# Mutations in a minibinder against a SnoaL-like polyketide cyclase

Our target was a SnoaL-like polyketide cyclase from Planctomycetaceae.

Target sequence: MGNTQTATSFMQMVTAGNIQQAYDEYVSDNFIHHNIYYPGDREALLTAMIENHEQFPSKILDIKRTISENDLVMVHSLIKLDTEHDGVAAVHIFRFENDQIAELWDMTQAIDLDSPNENGLI

Starting binder: SEDERRLREFMKKVADEAVKIAKEDPELSMKEAGEMAIEKLRDEGYEEEAELVKRIPWARQYFQEALAKYILV

Predicted structure:
Amino acid sequence: MGNTQTATSFMQMVTAGNIQQAYDEYVSDNFIHHNIYYPGDREALLTAMIENHEQFPSKILDIKRTISENDLVMVHSLIKLDTEHDGVAAVHIFRFENDQIAELWDMTQAIDLDSPNENGLI
Amino acid sequence: SEDERRLREFMKKVADEAVKIAKEDPELSMKEAGEMAIEKLRDEGYEEEAELVKRIPWARQYFQEALAKYILV
């Protein structure tokens, strides 16, 4: 399984609620992340994702495209908290070491249905 | 504008309250929970801000932006 597939499988498994399994299978023990709302260590984000799934068990993940370069994989996706949420455009950048996720940057921008741009945000 | 700044700050409160409401009633969408949160906050003293929601057409966008901190995979 290549790094791109690992990144998308991780995101799909976490969205489905199998968060501990996703971390056990794909995430390095030395993992760090850059989500500004949480402490930057592995266990903090693991716990946050478990609690987030409990709060929003019906999130929708729609992966639109991926890009890879060396040890980096970018996943560009639409994420909705539920079926009526307008959603966000999300970018997840995974850095790999030894075929495991070692580092994550995530960025989001909220969908704006009143935008004059007919092509949409994503 | 000052009204837009007030509304943006209000919609942060609305988002936090909507998440609490949806936690207590999992069948609610975030849209429904947001509408309930606005009315609850109106009753708690945010009448002027709740009226700004009606007058400022991008209030929904501010709500969506305020939900950003709740977006994890």

All the structures and outcomes here came from computation, not from experiment.

## A68L and K69N

Once A68L and K69N were in the binder's fourth helix, predicted affinity rose. A68 had only grazed the target's T108, whereas leucine reached V88, T108, Q109 and A110, plausibly burying more surface. N69 stayed against the target's Y37 and added a hydrogen bond to it. This variant became the parent sequence, the base for further mutations.

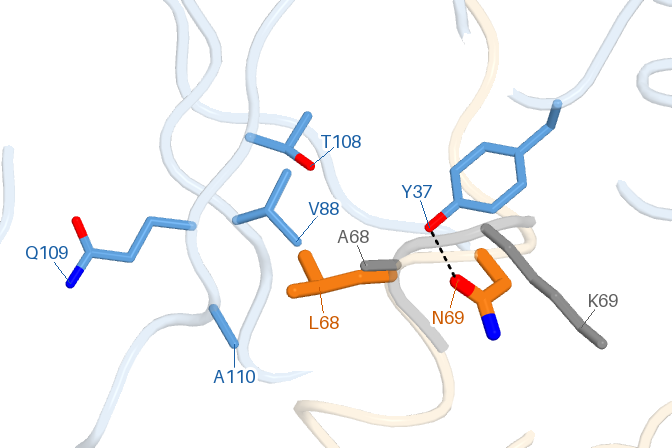
A68L and K69N beside target Y37, V88, T108, Q109 and A110, with old side chains gray, new ones orange and target residues blue. Only one of the repeated predictions is pictured each time, with dashes for its possible hydrogen bonds; some don't hold up in repeat predictions, and the text doesn't count them.

## S29T and N69K

It seemed that S29T and N69K, placed in the parent sequence, favored predicted binding. In a binder loop, T29 kept serine's hydrogen bond to the target's E84 and also leaned on D82, perhaps through its extra methyl group. The restored lysine gave up the hydrogen bond to target Y37, suggesting that bond was dispensable. Both mutations were carried forward.

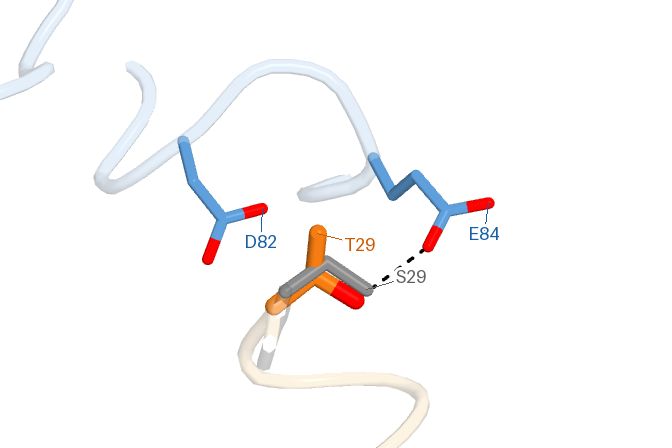
S29T beside the target's D82 and E84.

## Q64H and L67S

The Q64H and L67S variant's modelled engagement with the target faded sharply. In helix 4, histidine lost glutamine's hydrogen bond to the target's H85, while the small, polar serine lost leucine's packing against L81. Either loss could have been responsible, and the parent sequence stayed.

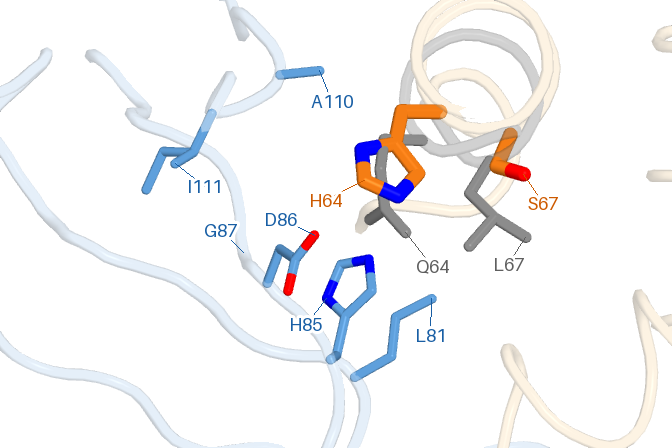
Q64H and L67S near the target's L81, H85, D86 and A110.

## K23N and L68Q

With K23N and L68Q in place, the target was predicted to be engaged far worse than by the parent sequence. Q68 hydrogen-bonded to the target's T108 and the backbone of Q109 and A110, but left V88, so polar bonds may have been a poor exchange for hydrophobic contact. In helix 1, N23 settled against target Q55 as the binder's V19 let go of it. Neither mutation was kept.

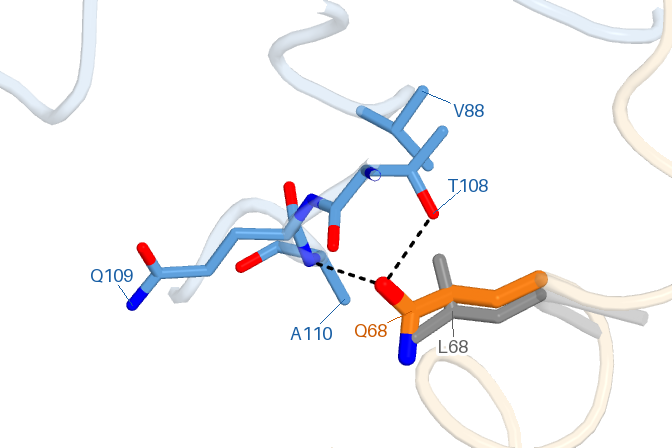
L68Q among the target's V88, T108, Q109 and A110.

## K69D and Y70N

Next came K69D and Y70N, and the result was a looser predicted binder than the parent sequence. Both helix 4 positions kept their target partners: Y37 for residue 69, and N52 and F56 for residue 70. The contacts thus left the decline unexplained, although a charge was reversed and an aromatic ring removed. The pair was dropped.

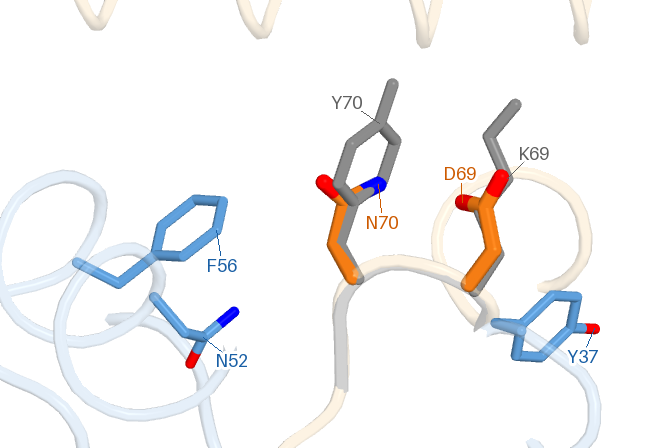
Y70N and K69D with the target's Y37, N52 and F56.

## V19A and Q61Y

Once V19A and Q61Y were in the sequence, computed affinity was much lower. In helix 1, A19 merely brushed the target's Q55, where valine had packed and made a backbone hydrogen bond. In helix 4, Y61 still lay against target D112 but lacked glutamine's hydrogen bond to the I111 backbone. The parent sequence was retained.

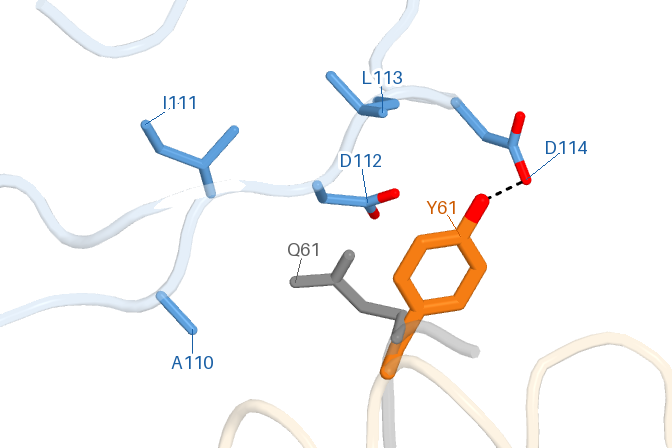
Q61Y alongside target residues A110 to D114.

## I71M and V73S

Placed in the parent sequence, I71M and V73S appeared strongly unfavorable to predicted binding. In the binder's tail, methionine kept most of isoleucine's contacts, trading target T108 for H85. Serine lost valine's packing against the target's M11, V14 and H92 and its backbone hydrogen bond to K59. That largely nonpolar patch probably suited a small hydroxyl poorly, and both mutations were discarded.

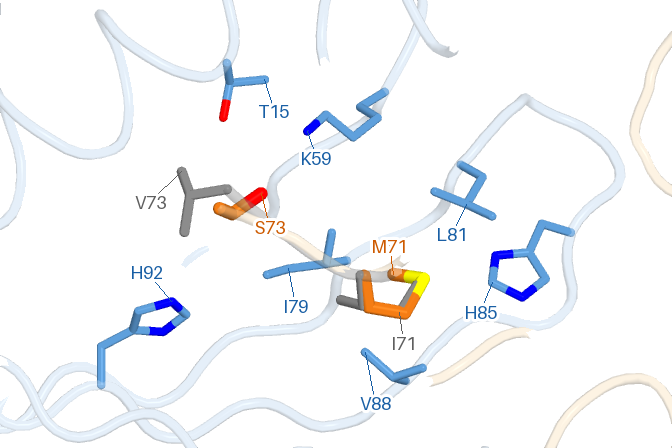
I71M and V73S near the target's K59, I79, L81, H85, V88 and H92.

## M30V and E65L

The M30V and E65L variant's engagement with the target was predicted to intensify. In helix 2, V30 preserved methionine's contact with the target's F56 and backbone hydrogen bond to D82, and added H85. L65, in helix 4, only skimmed target A110, as glutamate had. Elsewhere, the binder's K23 gained a salt bridge to target E54. This became the parent sequence.

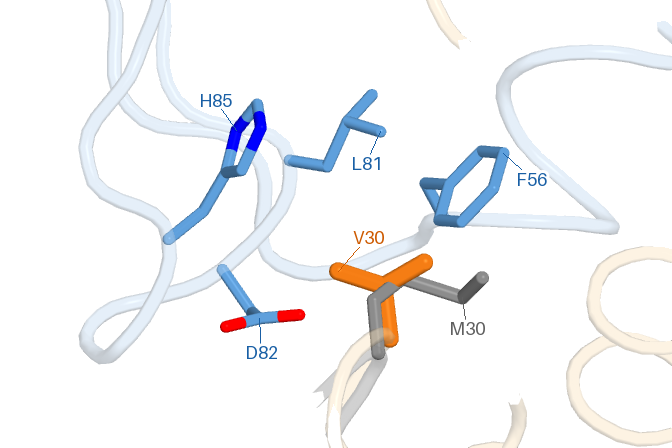
M30V beside the target's F56, L81, D82 and H85.

## T29S and L68A

With T29S and L68A in place, modelled engagement was far poorer than with the parent sequence. S29 hydrogen-bonded to the target's E84 but no longer rested on D82. A68 touched target Y37 in place of V88 and A110, again hinting that this patch rewarded a larger hydrophobic group. Neither reversion was adopted.

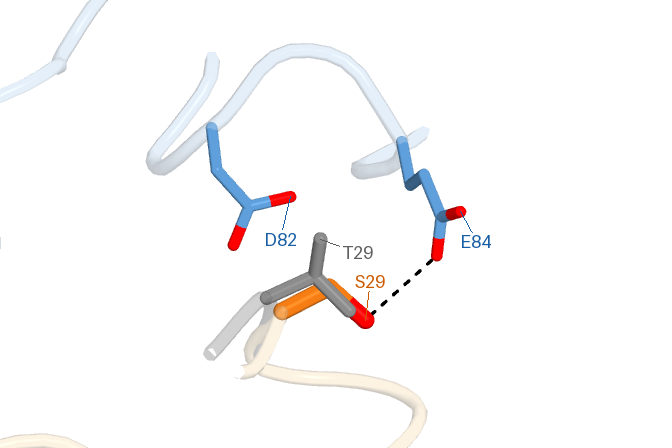
T29S next to the target's D82 and E84.

## T29S and V30L

Here the mutations were T29S and V30L, and the binder was expected to hold far more loosely than the parent sequence. Serine again lost target D82, leucine exchanged target H85 for L81, and the binder's K23 lost its salt bridge. With T29S common to two steep declines, we could not pin this one on leucine. The parent sequence stood.

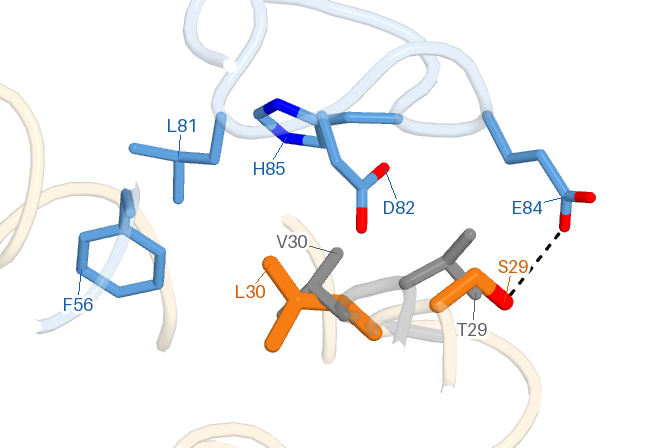
V30L and T29S with the target's F56, L81, D82, E84 and H85.

## R60L and K69R

Once R60L and K69R were in helix 4, predicted affinity fell. Position 60 had no stable target contact in either the parent sequence or the variant. R69 still met the target's Y37 but lost the backbone hydrogen bond to Y38, so positive charge alone may not have reproduced lysine's fit. Both were set aside.

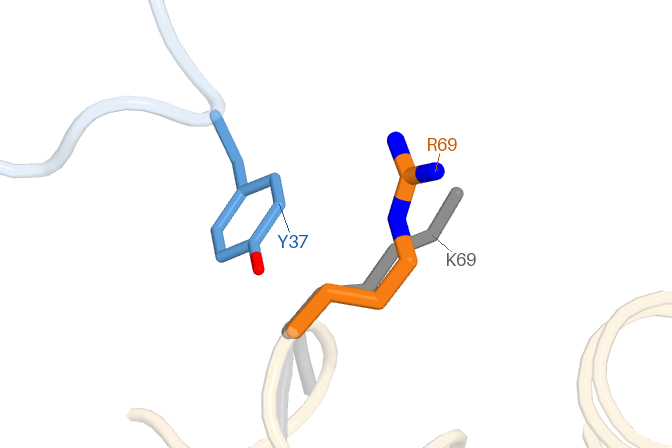
K69R beside the target's Y37.

## Q61Y and K69N

It seemed that Q61Y and K69N were very unfavorable to computed binding. Y61 remained against the target's D112, while N69 swapped the backbone hydrogen bond to Y38 for a bond to Y37. Asparagine had earlier appeared in an improved variant, and Q61Y had now accompanied two large drops, making tyrosine the likelier culprit. Neither went forward.

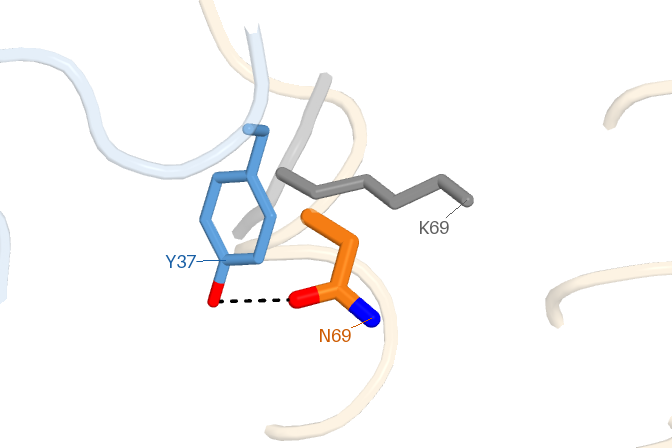
K69N beside the target's Y37.

## A22S and V30M

The A22S and V30M variant's predicted engagement weakened greatly. Residue 22, in helix 1, hardly reached the target in either form. Methionine, like leucine before it, met target L81 instead of H85, and the salt bridge from binder K23 vanished again. This suggested a preference for compact, branched valine, which stayed along with A22.

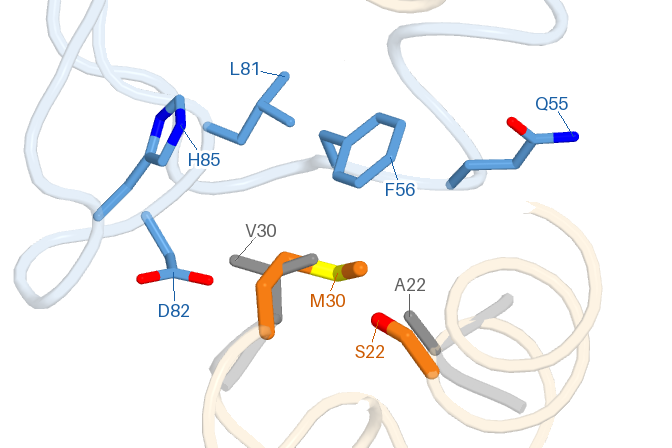
V30M and A22S near the target's Q55, F56, L81, D82 and H85.

## K69F and V73Y

With K69F and V73Y in place, predicted binding was far worse than for the parent sequence. The binder could not be placed reliably, so its new contacts were unknown. Valine had nestled against the target's M11, V14 and H92, where tyrosine may have been too bulky, though F69 could also have interfered. The variant was dropped.

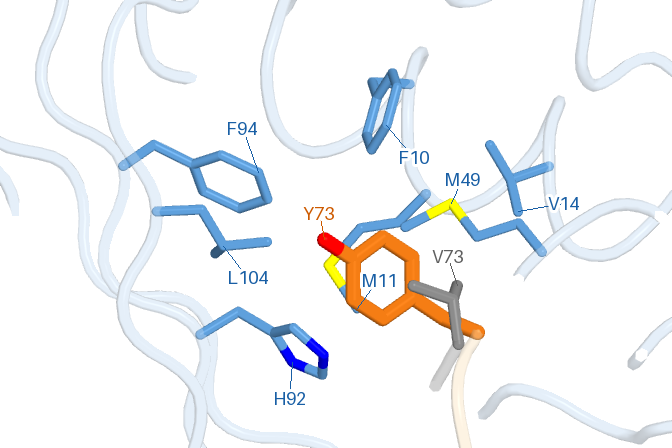
V73Y among the target's F10, M11, V14, M49, H92 and F94.

## K69L and L72A

Then came K69L and L72A, giving a much looser predicted binder than the parent sequence. Again, no trustworthy arrangement of the complex emerged. In the binder's tail, L72 had lain against the target's Y38, A48, M49 and N52, a space alanine probably could not fill, but the lost lysine may have mattered too. Neither mutation was retained.

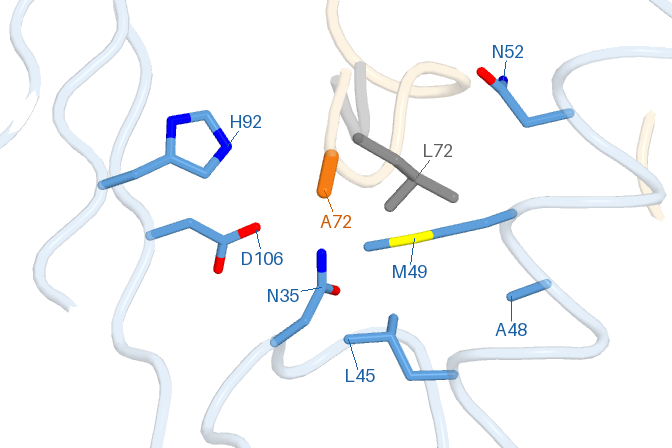
L72A near the target's L45, A48, M49, N52 and H92.

## V19A and W58R

Once V19A and W58R were in the sequence, predicted affinity was higher. This time A19 held valine's contacts with the target's Q55 and F56, casting further suspicion on its earlier partner, Q61Y. Residue 58, in helix 4, made no lasting target contact before or after. The benefit may have been indirect, as binder V30 gained target L81 and binder Y70 gained Q55 and F56. Both mutations were kept.

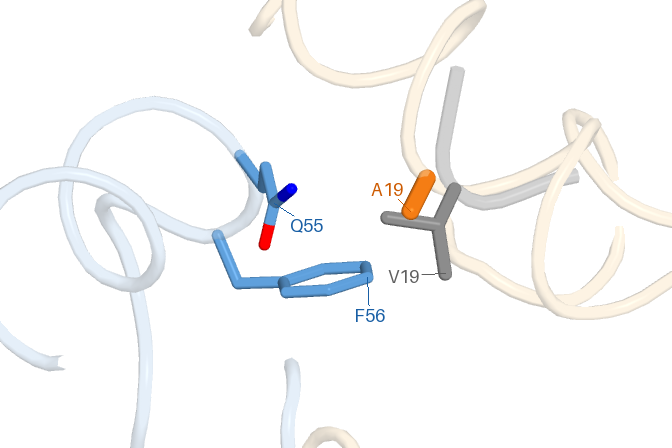
V19A beside the target's Q55 and F56.

## V19A, S29T, M30V, W58R, E65L and A68L together

That last variant was the best overall, with a confidently modelled interface and far better predicted binding than the start.

Final binder: SEDERRLREFMKKVADEAAKIAKEDPELTVKEAGEMAIEKLRDEGYEEEAELVKRIPRARQYFQLALLKYILV

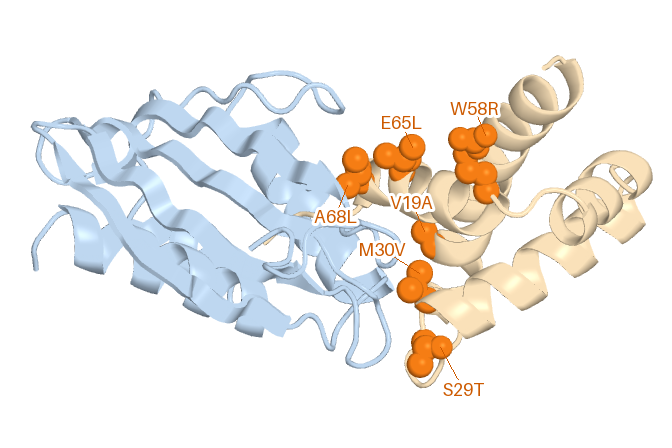
The whole final complex, with the target pale blue, the binder pale orange and side chains that differ from the start as orange spheres.

So what did this target want? Mutations always came in pairs, so each preference remained an inference. The predictions favored a hydrophobic helix end and tail on the binder: L67 against target L81, L68 against V88 and A110, I71 against I79, L81 and V88, L72 against Y38 and M49, and a modestly sized V73 against M11 and H92.

They also favored small branched side chains at binder positions 29 and 30, with threonine by the target's D82 and E84 and valine by F56 and H85. Around these, the best design used K23 to pair with target E51 and E54, R60 to pair with D86, Q64 to hydrogen-bond to H85, K69 to lie along Y37, and Y70 to cover Q55 and F56.

The predictions disfavored variants that shrank the hydrophobic anchors or made them polar, enlarged position 30 or 73, or put tyrosine at 61. Extra hydrogen bonds did not rescue variants that gave up nonpolar packing.